Designing a nanobody against the calponin-homology domain of Dystrophin-1

The starting design is a 117-residue nanobody that the model cannot place with confidence on its target, the calponin-homology domain of Caenorhabditis elegans Dystrophin-1. All structures and binding effects here are computed, not measured.

Target sequence: EKLSEAIKQWCIEVMKSYEEIDVYDFTSSFRDGHAFNYLIHSYDRKLINLTKTAEMSAIDRIENAFAVAEKTWNVPRLLNPKDLHSDQLDSHSVLCYLMSLYLAMI

Starting nanobody: QVQLAESGGGLVQPGGSLRLSCSASGGGFFFFYMGWYRQAPGKQRELVASIAPFLGGTTNYADSVKGRFTISRDNVEKRVYLEMNNLKPEDTAVYYCNAKNKRDEYWGQGTQVTVSS

Co-folded model of the target and the binder:
Amino acid sequence: EKLSEAIKQWCIEVMKSYEEIDVYDFTSSFRDGHAFNYLIHSYDRKLINLTKTAEMSAIDRIENAFAVAEKTWNVPRLLNPKDLHSDQLDSHSVLCYLMSLYLAMI
Amino acid sequence: QVQLAESGGGLVQPGGSLRLSCSASGGGFFFFYMGWYRQAPGKQRELVASIAPFLGGTTNYADSVKGRFTISRDNVEKRVYLEMNNLKPEDTAVYYCNAKNKRDEYWGQGTQVTVSS
Repeated sequence: EKLSEAIKQWCIEVMKSYEEIDVYDFTSSFRDGHAFNYLIHSYDRKLINLTKTAEMSAIDRIENAFAVAEKTWNVPRLLNPKDLHSDQLDSHSVLCYLMSLYLAMI
Repeated sequence: QVQLAESGGGLVQPGGSLRLSCSASGGGFFFFYMGWYRQAPGKQRELVASIAPFLGGTTNYADSVKGRFTISRDNVEKRVYLEMNNLKPEDTAVYYCNAKNKRDEYWGQGTQVTVSS
């Protein structure tokens, strides 16, 4: 789908500025929580403290990004942090969240 | 903060072609509407073309350049281009790269395009 590829390319390009991350899907690539925080940080470095997120657990990193996005742009909680670690995680759920995030930022 | 640098301007004969390039540095490239504006001597700066953020973004053109000019963006290299074909003397102007979002607007220093026989 053209939209999902465009969102994927956005993620890939942002991650070039951040070490040790590849985005190749909408499930496992986001599981450790770094990608969500990097997307927000790439918009405005003041919104995310990367020193603190590096020390967080995966779940806490995901929560940090979702909380910042909700507080800053009213991005709805379409995912819970624990959903990223569920065997039932649907890549469309992550894609919907990322699209909501991107559209709120522009 | 975003910094913009234009290149590719010059002198060209009517009917000729030029390709302008704008490089962007700094954060937030993917969230900016990118555009080209121009200002001829004695006239106000006017929009020539714009392209919405994100890959495959919607383009918009001034009526005077539709069909002759094409804006594009390269999100990997963080560049914006203006392909100008079938140039006319009335296209003579300083061309400025522009980046804007909901809060901020940035301009390049401009590149001169002169269309003259």

Numbering runs sequentially along each chain, without an antibody scheme. Residues belong to the nanobody unless marked as the target's. Each variant is built on and compared with the current lead, initially the starting design.

1. F30I removes an aromatic ring from CDR1, and L55T makes CDR2 more polar. Neither original residue has an assignable partner. For this pair, the model expects binding to fall. The variant also lacks a reliable pose, so contacts cannot explain the loss.

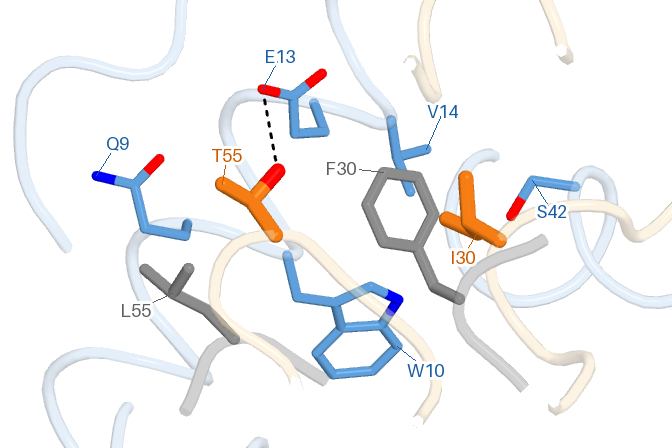
F30I and L55T near target W10, E13 and V14, with old side chains gray, new ones orange and target residues blue. These views use one predicted model apiece and draw its polar contacts as dashes; the text counts only contacts that most of the models share.

2. G28D replaces a flexible CDR1 glycine with an acid, while L55Q puts an amide in CDR2. Once both are in the sequence, predicted affinity is lower. Placement remains uncertain.

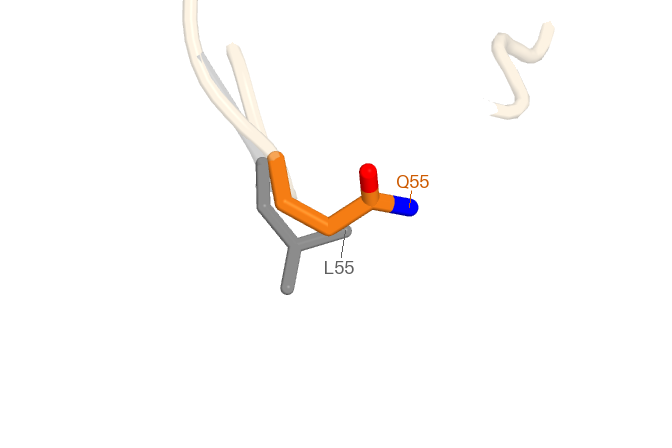
L55Q, with the old binder laid onto the new pose and no target residue close enough to draw.

3. G27E adds negative charge to CDR1, and P53V frees the CDR2 backbone from proline's ring. The predicted consequence is weaker binding. Altered loop shape is a possible cause, but no dependable structure supports it.

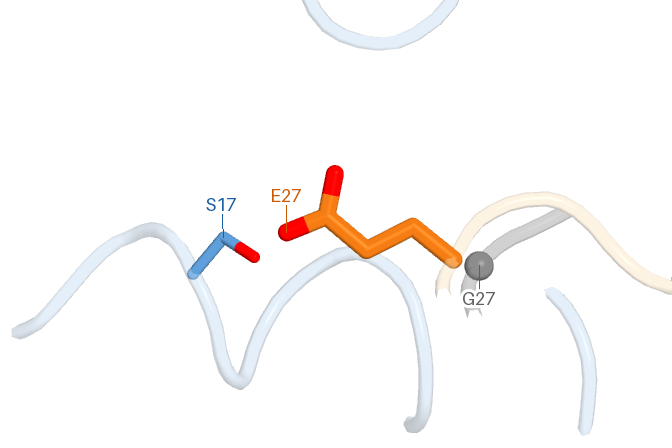
G27E near target S17, with the old binder laid onto the new pose.

4. P53V now comes with F54Y, which adds a hydroxyl to the neighboring CDR2 ring. According to the structural model, the pair decreases binding. Their separate effects are unknown.

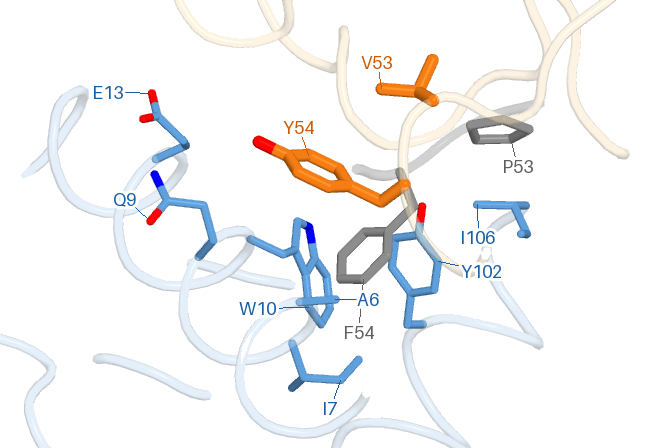
P53V and F54Y with target Q9, W10, E13, Y102 and I106.

5. F54L and L55T shrink two adjacent hydrophobic side chains in CDR2. The model expects binding to fall. Lost nonpolar surface may matter, although no particular contact can be blamed.

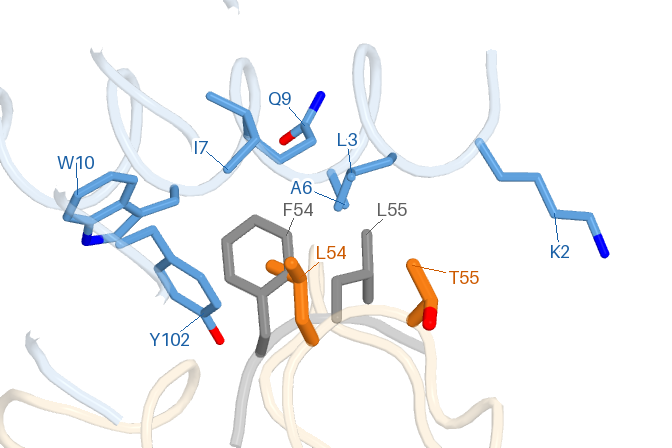
F54L and L55T with target A6, Q9, W10 and Y102.

6. F30R exchanges a CDR1 ring for a positive charge, and P53A puts a small residue in CDR2. With both in place, modelled affinity is lower, and the pose is still unresolved.

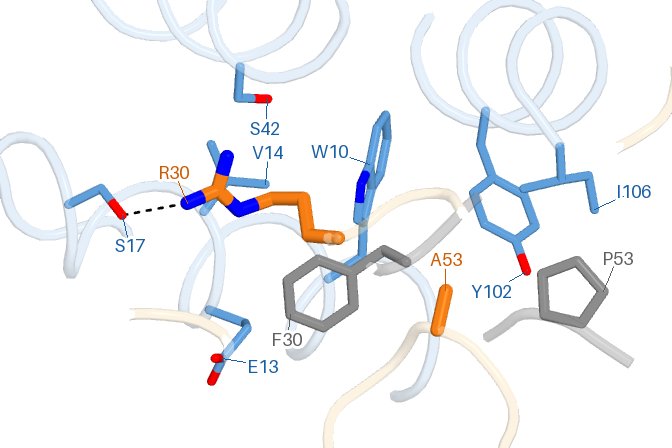
F30R and P53A with target W10, E13, V14 and I106.

7. F31I in CDR1 and P53V in CDR2 each introduce a branched aliphatic side chain. The computed result is poorer binding. Every pair replacing P53 has lost ground, which suggests the proline is useful without isolating its effect.

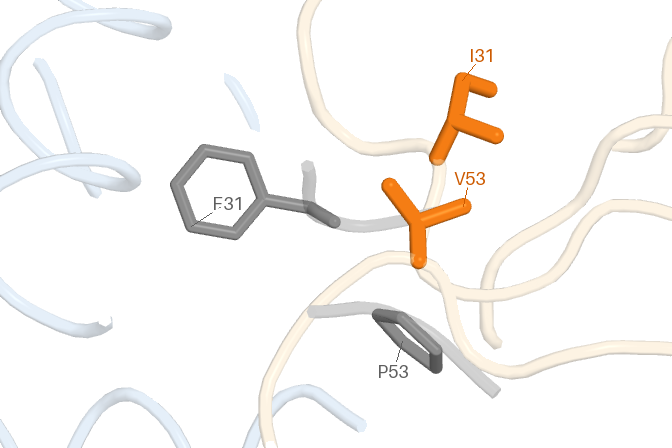
F31I and P53V, with the old binder laid onto the new pose and no target residue within drawing range.

8. G27S and G28Y give side chains to two CDR1 glycines. According to the model, this decreases binding. The loop may need glycine's flexibility, an inference that also fits variants 2 and 3.

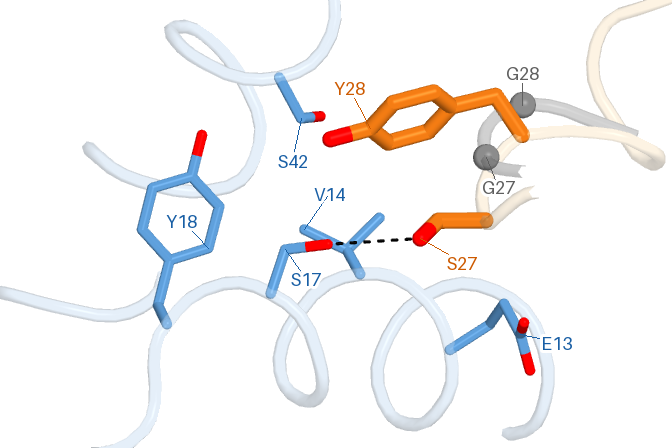
G27S and G28Y near target V14, S17 and Y18, with the old binder laid onto the new pose.

9. L55P constrains CDR2, while K102L removes a positive charge from CDR3. Here the model expects binding roughly to hold. No trustworthy pose emerges, and the starting design remains the current lead.

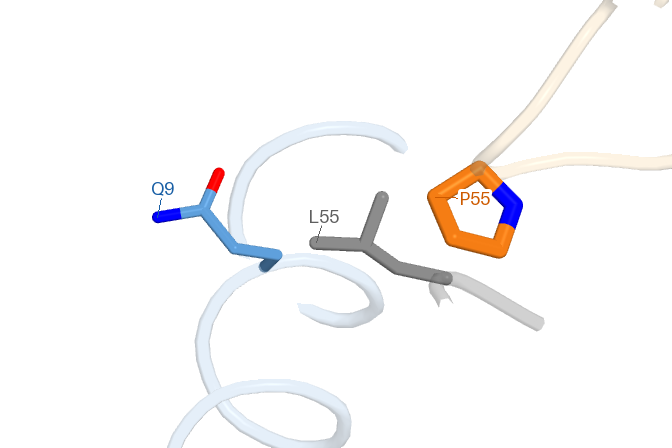
L55P beside target Q9.

10. F30L trades a CDR1 ring for leucine, and D104G removes an acid from CDR3. Once they are made, predicted affinity is lower, with no reliable contacts to say why.

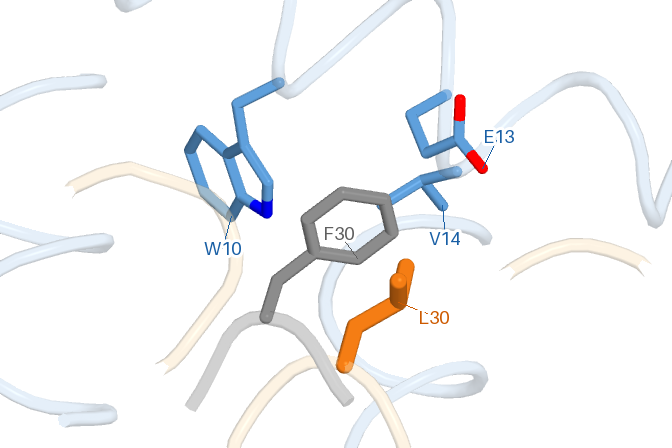
F30L with target W10, E13 and V14.

11. F30L is now paired with F31Y, which adds a hydroxyl to the next CDR1 ring. Neither phenylalanine has a defined partner. The predicted consequence is far stronger binding, and this variant becomes the current lead. The nanobody now has a credible pose: Y31 hydrogen-bonds to target W10 and S42 and nestles against both, as well as target Y43 and M105. L30 only grazes target V14. Tyrosine plausibly suits this site because its ring covers nonpolar surface while its hydroxyl satisfies polar groups. The contacts point to Y31, but the gain belongs to the pair.

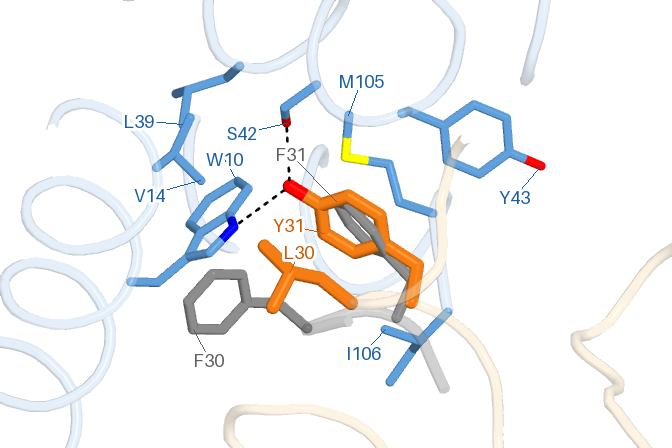
F30L and F31Y with target W10, V14, S42, Y43 and M105.

12. G56L adds bulk at a CDR2 position with no persistent contact. K102R replaces a CDR3 lysine that hydrogen-bonds to the backbone of target L103 and meets target I106 through packing and a backbone-to-backbone hydrogen bond. According to the model, the pair increases binding, and both substitutions are carried forward. R102 keeps both hydrogen bonds and rests against target A104, while L56 brushes target Y102 and I106. The added contact may outweigh the loss of a hydrogen bond from R103 to the backbone of target A104.

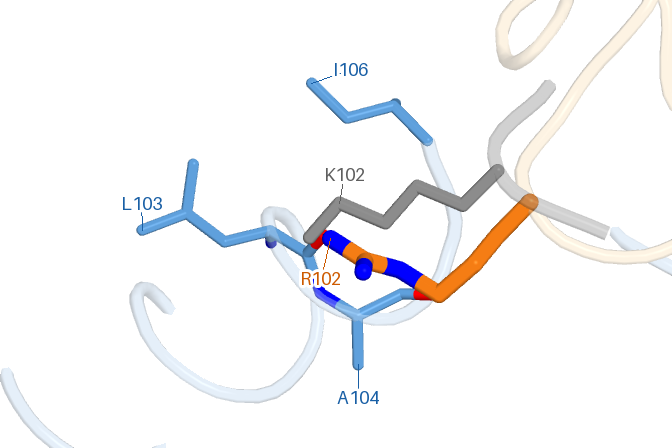
K102R with target L103, A104 and I106.

13. L55P replaces a leucine that lies against target A6, W10 and Y102 and hydrogen-bonds to that tyrosine through its backbone. E105N neutralizes a CDR3 residue with no steady partner. The computed result is better binding, making this the current lead. P55 keeps the packing partners and adds target Q9. The backbone hydrogen bond to target Y102 now comes from F54, and L56 settles against that tyrosine as Y31 loses contact with it. Proline may hold CDR2 in a fitting shape, though it brought no net gain in variant 9's different background, and E105N could contribute indirectly.

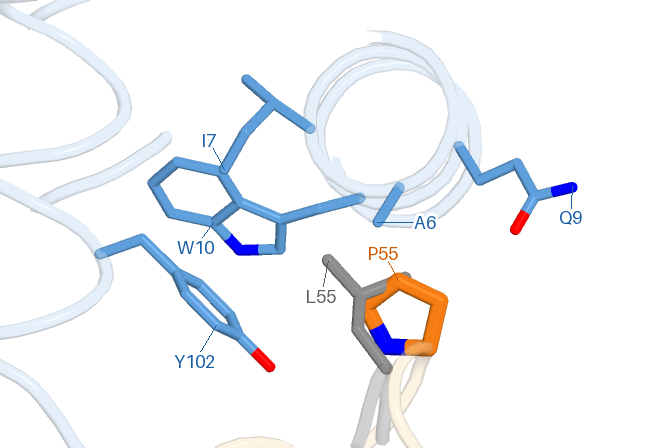
L55P with target A6, Q9, W10 and Y102.

14. L56F enlarges the leucine resting on target Y102, and R102K restores lysine where arginine lies against target A104 and I106. The model expects binding to stay about level, so the current lead stands. F56 reaches target A6 as well as target Y102, and F54 gains contact with target W10. K102 keeps the interactions with target I106 and trades packing on target A104 for a hydrogen bond to the backbone of target L103. The substitutions may each be neutral, or they may cancel.

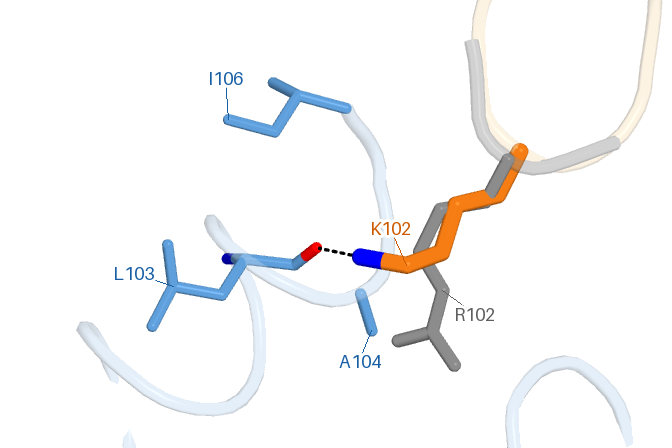
R102K with target L103, A104 and I106.

15. F54Y alters a residue whose ring lies along target Q9 and E13 and whose backbone bonds to target Y102. N101F replaces a CDR3 asparagine that hydrogen-bonds to target Y43 and touches target I106. Once both are present, predicted affinity is far lower, and the pose is no longer reliable. Phenylalanine is bulkier than asparagine and lacks its polar groups, so N101F is a plausible cause. However, F54Y also appeared in unfavorable variant 4.

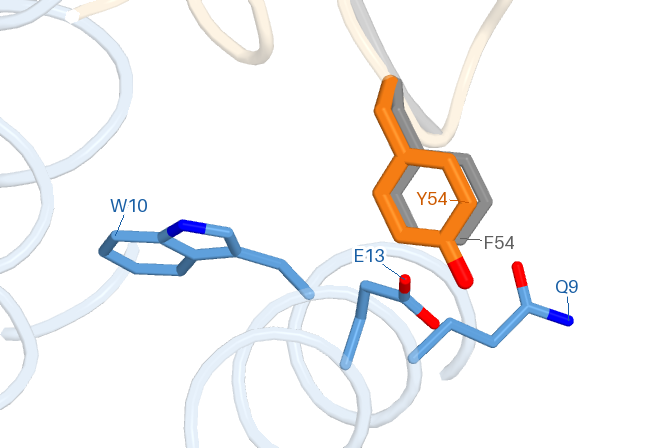
F54Y near target Q9, W10 and E13, with the variant laid onto the earlier design's pose.

16. Y33E puts an acid in place of a CDR1 ring that leans on target I106. D104R reverses the charge of a residue skimming target Y43. The predicted consequence is weaker binding. Neither new residue keeps steady contact with the target. P55 loses its packing against target Q9, as does L56 against target Y102, although R103 regains its bond to the backbone of target A104. Glutamate is probably a poor cover for the nonpolar target I106, but D104R may share the blame.

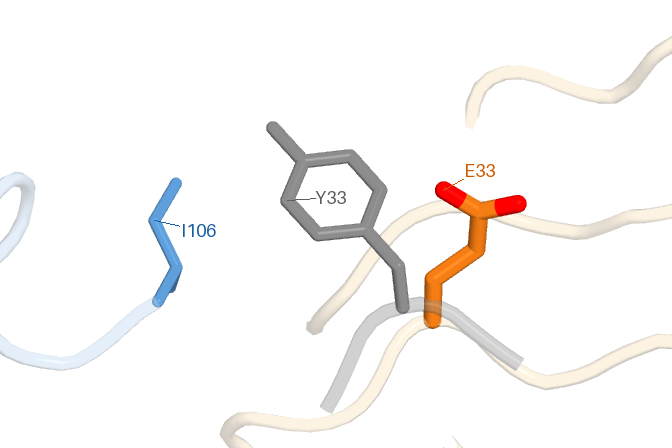
Y33E beside target I106.

17. Y31F removes the hydroxyl from the ring that hydrogen-bonds to target W10 and S42. R103F replaces a CDR3 arginine that lies against target Y43, hydrogen-bonds to it and forms a salt bridge with target D44. According to the model, the pair sharply decreases binding, and the nanobody has no dependable placement. Phenylalanine can supply none of these side-chain polar interactions, so losses at either site could be responsible.

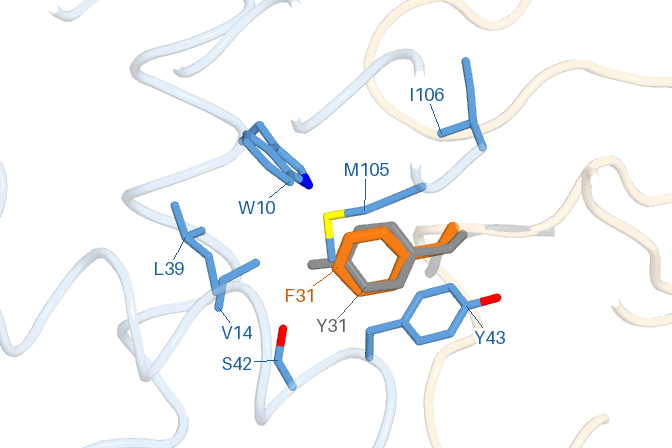
Y31F with target W10, V14, S42, Y43 and M105.

18. Y31F removes the same hydroxyl, now alongside P55L, which restores leucine where proline meets target A6, Q9, W10 and Y102. The model expects binding to fall steeply, and the pose again becomes uncertain. Because L55 was compatible with a defined pose in variants 11 and 12, the missing hydroxyl is the likelier cause, though it is never tested alone.

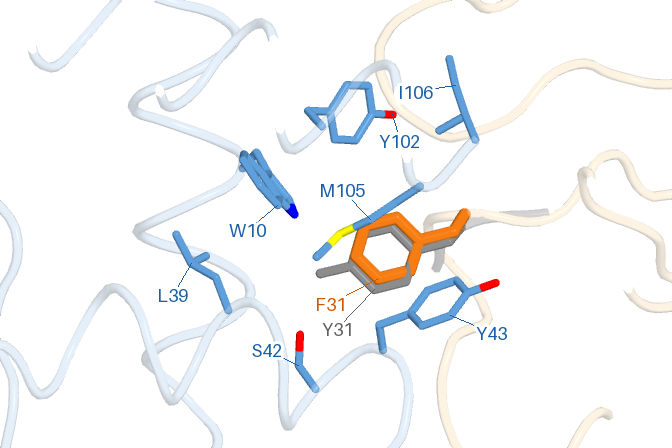
Y31F with target W10, S42, Y43, Y102 and I106.

The best design is variant 13, which carries F30L, F31Y, L55P, G56L, K102R and E105N. It has a confidently modelled interface and is predicted to bind far better than the start.

Final nanobody: QVQLAESGGGLVQPGGSLRLSCSASGGGFLYFYMGWYRQAPGKQRELVASIAPFPLGTTNYADSVKGRFTISRDNVEKRVYLEMNNLKPEDTAVYYCNAKNRRDNYWGQGTQVTVSS

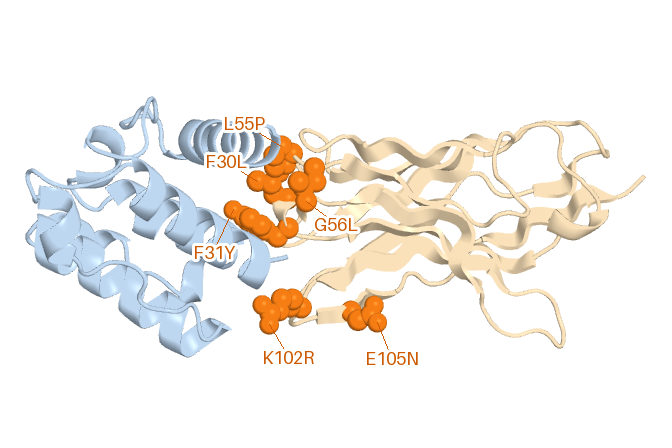
The final complex, with the target pale blue, the nanobody pale orange and side chains that differ from the start as orange spheres.

The predictions favor a binder that combines nonpolar packing with well-placed hydrogen bonds. In CDR1, that means tyrosine at position 31, bonding to target W10 and S42, and a ring at 33, which joins P53 of CDR2 in covering target I106. The rest of the CDR2 contact is largely hydrophobic: F54 lies along target Q9 and E13, compact P55 fits against target A6 and W10, and leucine, or perhaps phenylalanine, at 56 covers target Y102. In CDR3, the favored side chains are polar: N101 bonds to target Y43, a long basic residue at 102 lies by target I106, and R103 engages target Y43 and D44.

With the caution that every substitution was tested in a pair, the predictions argue against removing the hydroxyl at 31, placing an acid at 33, replacing P53, or putting phenylalanine at 101 or 103.